# A nanobody on the strands of a PepSY domain

A site that mixes charged side chains, aromatic rings and exposed backbone poses several chemical problems at once. A binder must cover the nonpolar parts while replacing the water it strips from polar ones. The target here was a bacterial PepSY domain-containing protein, and the binder a nanobody with three recognition loops, CDR1 to CDR3. All structures and effects on binding were computed, and none was measured.

Target sequence: MPDRTTLCVGDRIRLLAVPACDLAQREREIAAGNVNPNATATVIERIIANDPIVTIERVDKFGAAWFEVEFAEADGIHYHSLTILDDESWERLDP

Starting nanobody: QVQLQESGGGLVQAGGSLRLSCAASGSIIDFALSGWYRQAPGKEREFVAGITIFGRTIYADSVKGRFTISRDNAKNTVYLQMNSLKPEDTAVYYCAVGVGRYLSLNDLRGDGGLYWGQGTQVTVSS

This is the structural model for those sequences.
């Protein structure tokens, strides 16, 4: 199982899939009638479709590894910050 | 549990300046997103400014060039420097922070998993 605690700033990972918990959360938001069920799942699907390789840009003081992506939209550039899970949804790339 | 404490609001003359502060406590992870919203009487709460843990900032068009958001990660504190204040800036200003795995800078709405402060009143007299 991939372990996010071994990641350092500058490490590259490949996103392989949407985590199961994010898919379940999206389904719950849809069932609750959220007008914009913009869950983590949707952003991860877009990252995978566009370029699944992302760079770890910060490891916070609690060990969470973060990356940021940007997408151009009609109203400008949108920025999304994500941390990863200890699951099979990603893999570390060798330098 | 995240707790937010805003300060720095008050009454100021048009053209003046105020600096708002928002101190966050109780989180077991750094928050990746921080921002300010404001709500004038009879209006919907509107986005003012946001900043990521990486230092990336975004501003509403109505405040660009006049307001500056910043953060001090060591103090878990977010600041909003408000210059050249106008009567139209009169509102209750709310600090918002996002904790969790996914946050959108451009989606700083309360229904996206944000923690909100109690608000601080800013009043700009003409």
């Amino acid at each position: 199982m991939p372990d996010r605690t071994t990641l350092c700033v500058g490490d590259r990972i490949r996103l392989l899939a949407v985590p199961a918990c994010d898919l379940a959360q999206r389904e719950r938001e849809i069932a609750a009638g959220n007008v914009n069920p913009n869950a983590t799942a949707t952003v991860i699907e877009r990252i995978i479709a566009n370029d699944p390789i992302v760079t770890i840009e910060r490891v916070d003081k609690f060990g969470a590894a973060w990356f940021e992506v940007e997408f151009a939209e009609a109203d400008g550039i949108h920025y999304h910050s994500l941390t990863i899970l200890d699951d099979e949804s990603w893999e570390r790339l060798d330098p | 549990q995240v707790q937010l404490q805003e300060s720095g609001g008050g009454l100021v003359q048009a053209g003046g300046s105020l600096r708002l502060s928002c101190a966050a406590s109780g989180s077991i992870i750094d928050f990746a997103l921080s921002g300010w919203y404001r709500q004038a009487p009879g209006k919907e709460r509107e986005f003012v400014a946001g900043i990521t843990i990486f230092g990336r900032t975004i501003y509403a068009d109505s405040v660009k060039g006049r307001f500056t958001i910043s953060r001090d990660n060591a103090k878990n504190t977010v600041y909003l420097q408000m210059n050249s204040l106008k009567p139209e800036d009169t509102a209750v200003y709310y600090c918002a922070v996002g904790v969790g795995r996914y946050l959108s800078l451009n989606d700083l709405r309360g229904d996206g998993g944000l923690y909100w402060g109690q608000g601080t009143q800013v009043t700009v007299s003409s």

Numbering is sequential along each chain and follows no antibody scheme. Edited residues belong to the binder, and the partners named for them belong to the target. Each trial was built on and compared with the current lead, whose place it took only where stated.

## CDR1 and CDR2 near the target's R58

Trial 1 made F31→T + F54→L. F31 had no steady partner, while F54 lay against E57, R58, W66, F67 and E68. The design ranked far better and became the current lead. T31 nestled against D60, K61 and F62, and L54 kept E57, R58 and E68. The binder's T52 gained a hydrogen bond to E68, and its D30 traded a salt bridge with K61 for a backbone hydrogen bond to R58. Smaller side chains may have let both loops settle, though neither edit was tested alone.

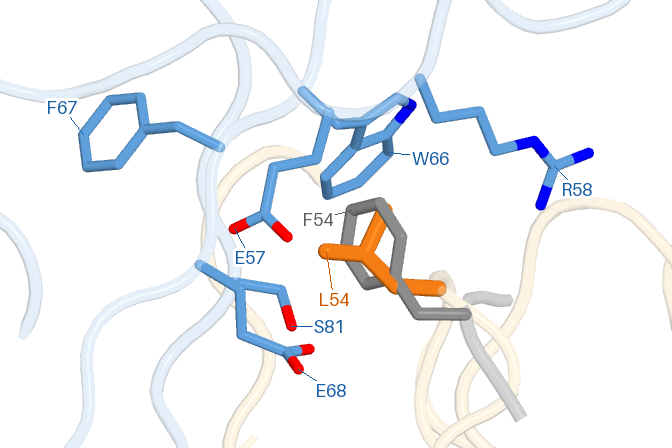
F54→L beside the target's E57, R58, W66 and E68, with the old side chain gray, the new one orange and target residues blue. Dashes in these pictures mark polar contacts in a single prediction; the discussion ignores those that don't recur across predictions.

Trial 2 introduced D30→W + S104→H. D30 held R58 by a salt bridge and a backbone hydrogen bond, and S104 bonded to Y79's backbone. The ranking stayed about level. W30 rested on K61, while H104 bonded to H78 and touched H80, perhaps offsetting the lost bonds.

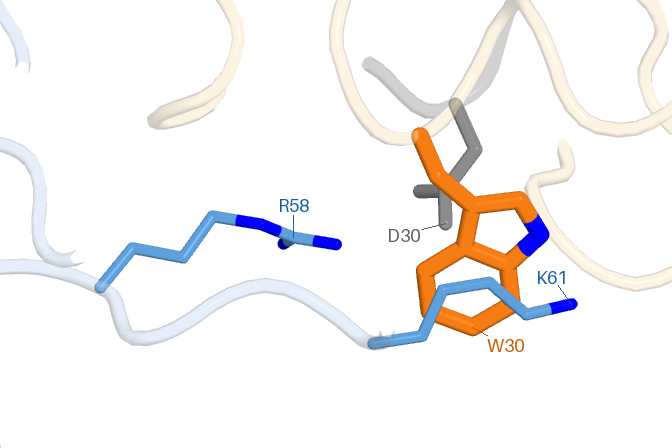
D30→W with the target's R58 and K61.

In trial 3, I53→S + G100→S replaced an isoleucine that covered W66 and bonded through its backbone to R58, and a glycine that only grazed W66. The design ranked far worse, and no reliable binding arrangement emerged. Lost nonpolar cover or lost glycine flexibility could have been responsible.

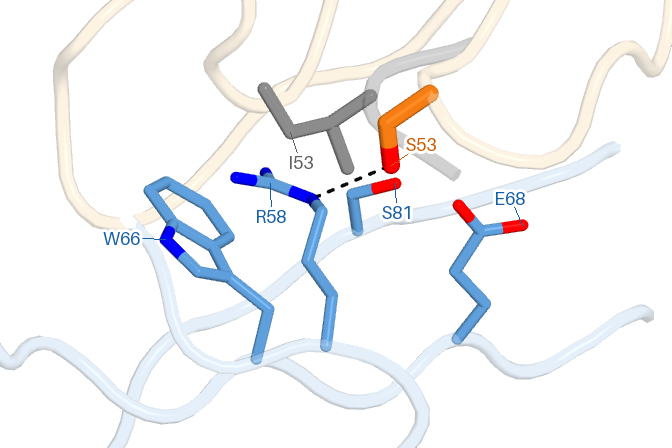
I53→S with the target's R58, W66, E68 and S81.

## CDR3 along the strand and helices

Trial 4 combined Y102→W + S104→T. Y102 sat among A39, T40, V43, H80 and L82 and hydrogen-bonded to H80, while S104 bonded to Y79's backbone. A far weaker binder was expected. Yet W102 kept the same partners, and T104 added a bond to H80. The binder's N106 lost its bond to Y79 and its R109 left A39, but the contacts hardly explained so large a fall.

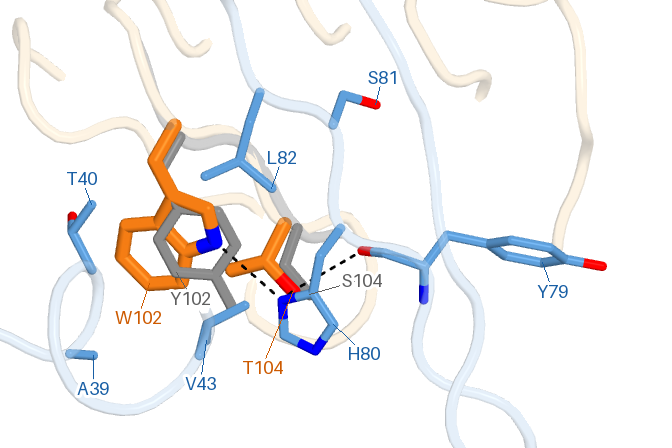
Y102→W + S104→T with the target's A39, T40, V43, Y79, H80 and L82.

Trial 5 tested S104→A + N106→Q. Both old residues bonded to Y79's backbone, and N106 also leaned on H78. The result ranked better and became the current lead. A104 rested on H80, while Q106 stayed on H78 and bonded to the backbones of I77 and Y79. Glutamine's extra reach may have suited this strand, and alanine may have covered the histidine without burying a hydroxyl.

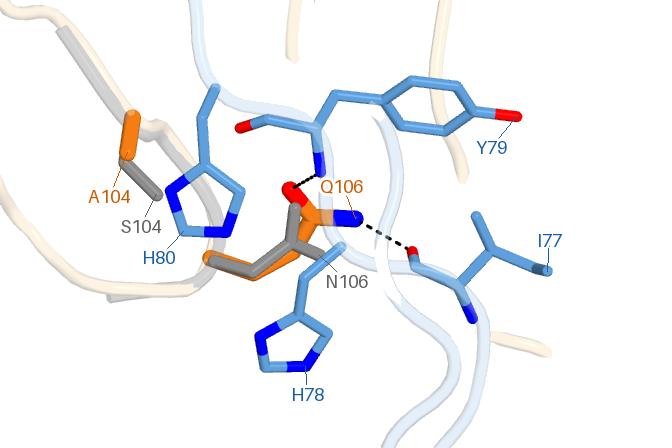
S104→A + N106→Q along the target's I77, H78, Y79 and H80.

The edits in trial 6 were R101→G + D111→E. R101 formed a salt bridge with D22, paired backbones with T83 and touched T83 and L85, while D111 bonded to T40. The pair ranked far worse and yielded no dependable model of the complex. Glycine probably removed an anchor and loosened the loop, although the longer acid may also have fitted poorly.

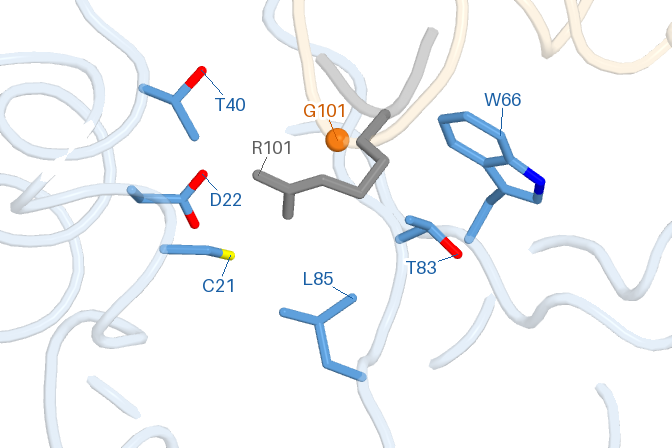
R101→G with the target's D22, T83 and L85.

Trial 7 made I28→S + R109→E. I28 had no lasting contact, and R109 lay on A39. This design was expected to bind more strongly and became the current lead. S28 merely brushed K61, and E109 still lay on A39. These contacts did not explain the gain.

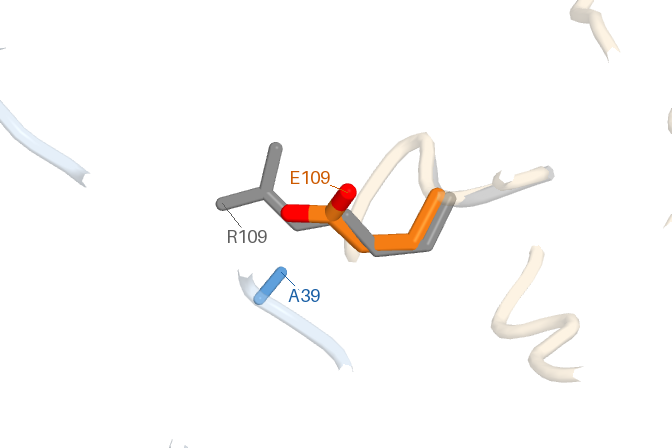
R109→E beside the target's A39.

Trial 8 paired D30→L + L103→F. D30 held R58, while L103 covered W66 and paired backbones with S81. It ranked far worse. F103 kept both partners, but L30 found none. The binder's T31 also left K61 and F62, and its D111 lost T40. Tryptophan at position 30 had been tolerated alongside H104, so losing the salt bridge seemed an incomplete explanation, and the new ring may have shifted CDR3.

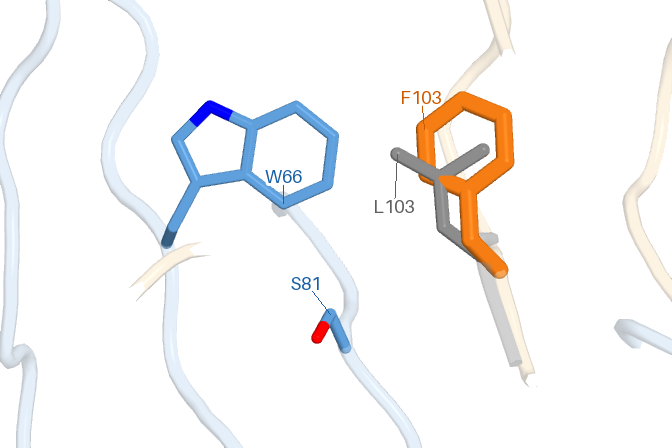
L103→F with the target's W66 and S81.

Trial 9 applied G100→H + Y102→D to the glycine skimming W66 and the tyrosine lying between H80 and the helix at A39, T40 and V43. Predicted binding was far weaker. H100 still only skimmed W66. D102 kept the bond to H80 but lost A39 and V43, suggesting that a short, charged side chain could not replace the ring in this largely nonpolar niche.

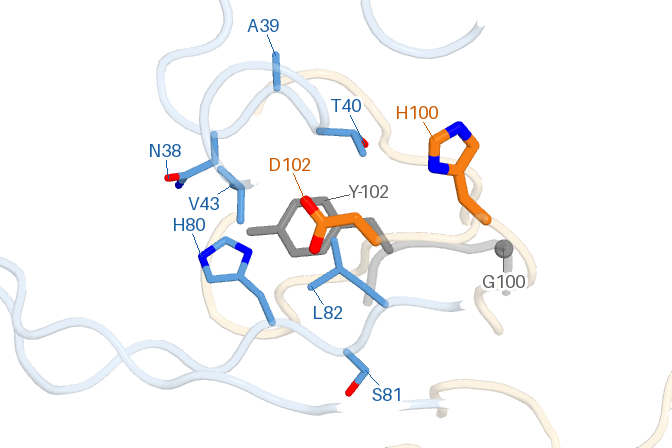
G100→H + Y102→D with the target's A39, T40, V43, H80 and L82.

## CDR2 beside the target's E57, W66 and E68

Trial 10 brought L54→Y + L105→M. L54 touched E57, R58 and E68, whereas L105 had only glancing contact with Y79. The design ranked far worse. Y54 added bonds to the backbones of F67 and E68, but M105 had no steady partner and the binder's T52 lost E68. Echoing trial 1, a ring at position 54 appeared to compete with that threonine contact.

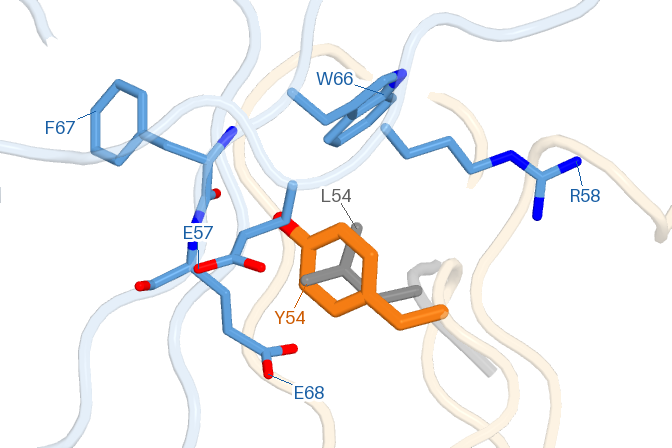
L54→Y with the target's E57, R58, F67 and E68.

In trial 11, L54→N + L103→W replaced the leucine on E57, R58 and E68 and the leucine over W66. A weaker binder was expected. N54 bonded to E57 but left the other two. W103 kept the backbone pairing with S81 but no longer covered W66. One new polar bond probably did not repay the lost packing.

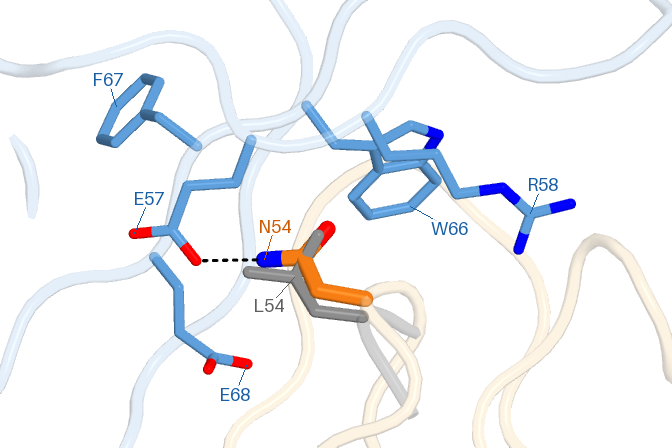
L54→N with the target's E57, R58 and E68.

Trial 12 changed the same leucines, with the same partners, through L54→D + L103→H. It ranked far worse, and the binder could not be placed with confidence. An acid between the target's E57 and E68 would plausibly be repelled, and histidine is a more polar cover for W66.

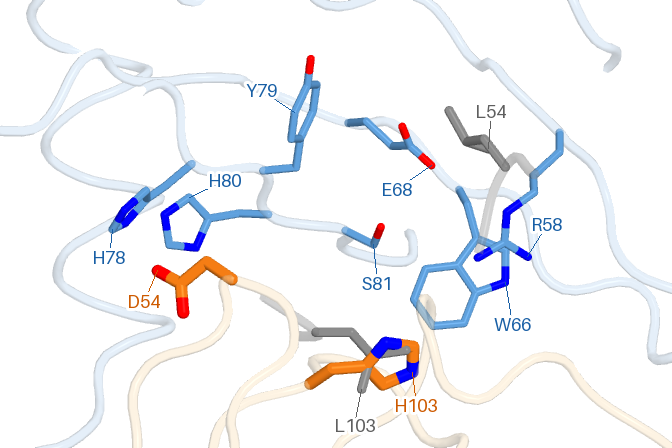
L54→D + L103→H with the target's R58, W66, E68 and S81.

Trial 13 made I53→W + R56→N. I53 touched W66 and S81 and bonded to R58, while R56 formed a salt bridge with E68 and lay on Y79. This pair ranked far worse. W53 kept its partners and added a bond to S81, but N56 scarcely reached E68 or Y79, and the binder's T52 lost its bond to E68. Leaving that carboxylate without either partner was a likely cost.

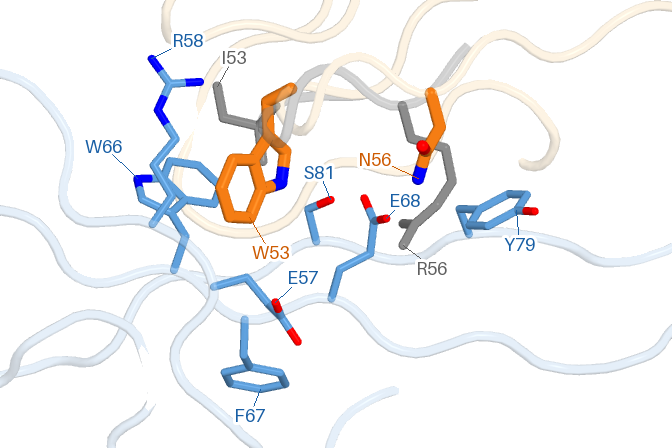
I53→W + R56→N with the target's R58, W66, E68, Y79 and S81.

## CDR2 and CDR3 around the target's Y79 to T83 strand

Trial 14 combined I53→T + Y102→N, replacing the isoleucine on W66 and S81 and the tyrosine between H80 and the helix. The design was expected to be a far weaker binder. T53 lost S81. N102 bonded to T40, H80 and the backbone of N38 but left A39 and V43. Extra hydrogen bonds apparently could not make up for the missing nonpolar surface.

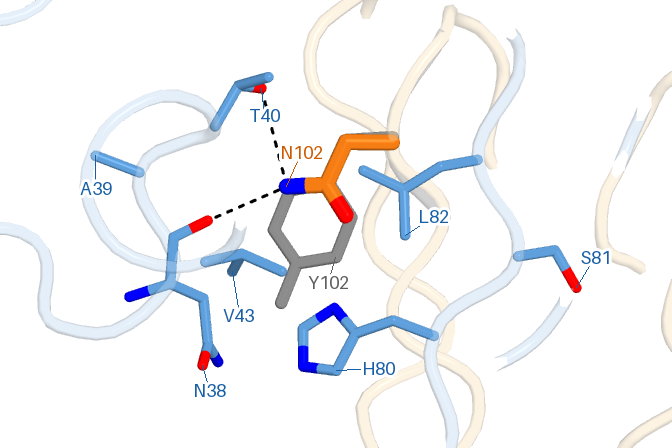
Y102→N with the target's N38, A39, T40, V43 and H80.

Trial 15 tested I58→K + Q106→N. The binder's I58 lay on Y79, and Q106 bonded to the backbones of I77 and Y79 while touching H78. The ranking hardly moved. K58 now bonded to I77's backbone and N106 to H78. This end of the strand seemed to accept different polar partners, which also left glutamine's share in trial 5 uncertain.

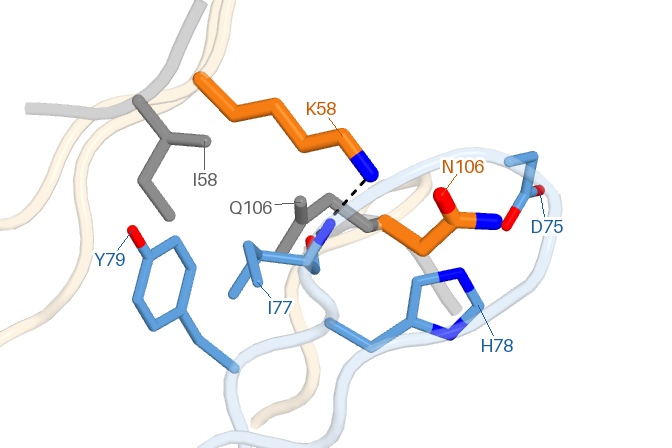
I58→K + Q106→N with the target's I77, H78 and Y79.

Trial 16 introduced R101→L + A104→L. R101 engaged D22, T83 and L85, and A104 rested on H80. The outcome was a far worse ranking. L101 kept T83 and L85 but could form no salt bridge. L104 reached A39, while the binder's Y102 lost A39, V43 and its bond to H80. Lost charge pairing and crowding of the tyrosine were both plausible causes.

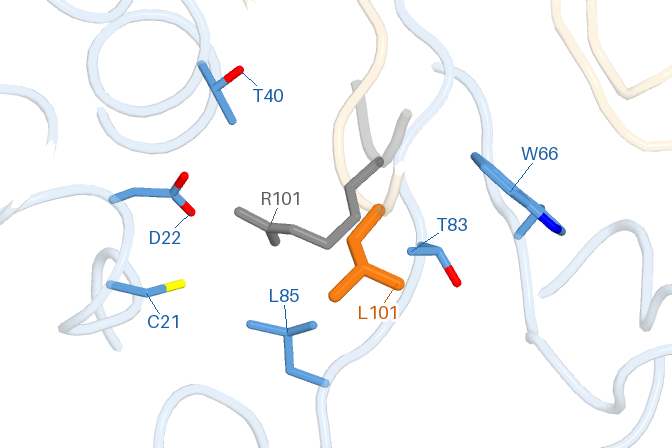
R101→L with the target's D22, T83 and L85.

Trial 17 made L54→F + Y102→R, altering the leucine on E57, R58 and E68 and the tyrosine between H80 and the helix. It ranked far worse. F54 spread onto W66, F67 and S81, and again the binder's T52 lost E68. R102 bonded to N38, T40 and H80 but left A39. The ring may have displaced the threonine, and arginine's charge had no acidic partner.

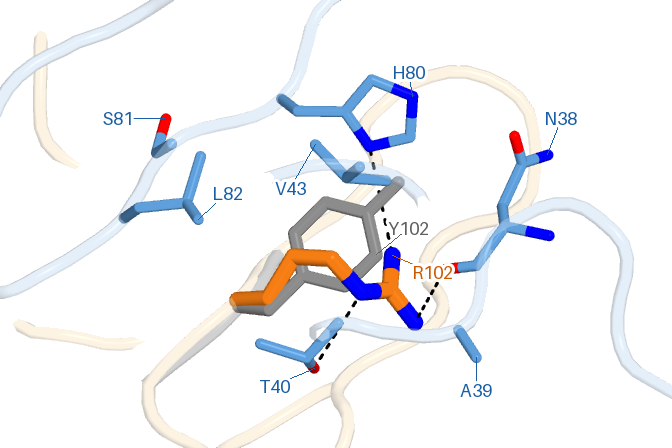
Y102→R with the target's N38, A39, T40, V43 and H80.

Trial 18 paired T52→I + L54→K. T52 hydrogen-bonded to E68, and L54 touched E57, R58 and E68. Weaker binding was expected. I52 lay on E68 and Y79 but had no hydroxyl to offer, while K54 formed a salt bridge with E57 and left the other two. The new ion pair apparently did not cover those losses.

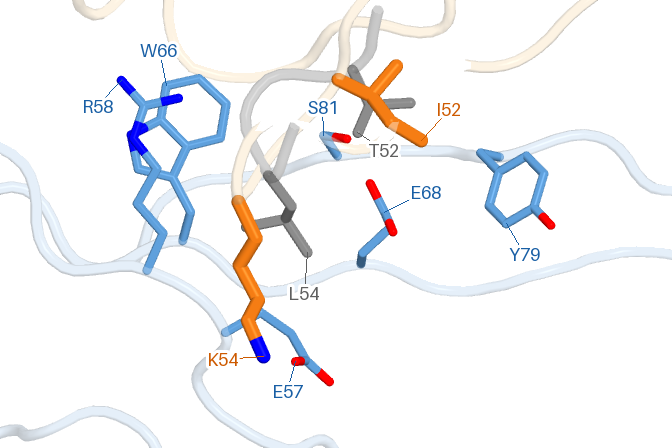
T52→I + L54→K with the target's E57, R58, E68 and Y79.

## The whole interface

The best design came from trial 7 and carried I28→S + F31→T + F54→L + S104→A + N106→Q + R109→E. It ranked far better than the start, and its interface was predicted with confidence.

Final nanobody: QVQLQESGGGLVQAGGSLRLSCAASGSSIDTALSGWYRQAPGKEREFVAGITILGRTIYADSVKGRFTISRDNAKNTVYLQMNSLKPEDTAVYYCAVGVGRYLALQDLEGDGGLYWGQGTQVTVSS

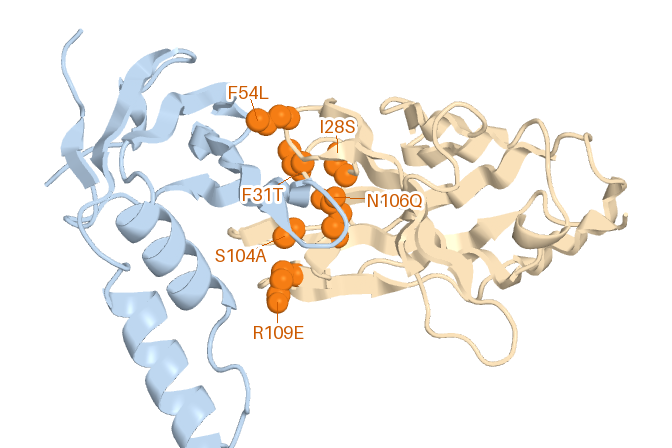
The final complex, with the target pale blue, the binder pale orange and side chains that differ from the start as orange spheres.

Because edits came in pairs, preferences at single positions remained inferences. In CDR3, the predictions favored backbone bonds along the target's I77 to T83 strand, with the binder's R101 paired to the target's D22 and its Y102 filling the niche by the target's A39, V43 and H80. They also favored leucine at binder position 103 over the target's W66, a small residue at 104 and an amide at 106.

In CDR2, they favored medium aliphatic side chains at 53 and 54, with T52 and R56 satisfying the target's E68. In CDR1, they favored threonine at 31 against the target's D60 to F62 stretch. The changes to avoid were rings or charges at binder position 54, rings at 103, removal of the arginines at 56 and 101, and trading Y102's packing for extra hydrogen bonds.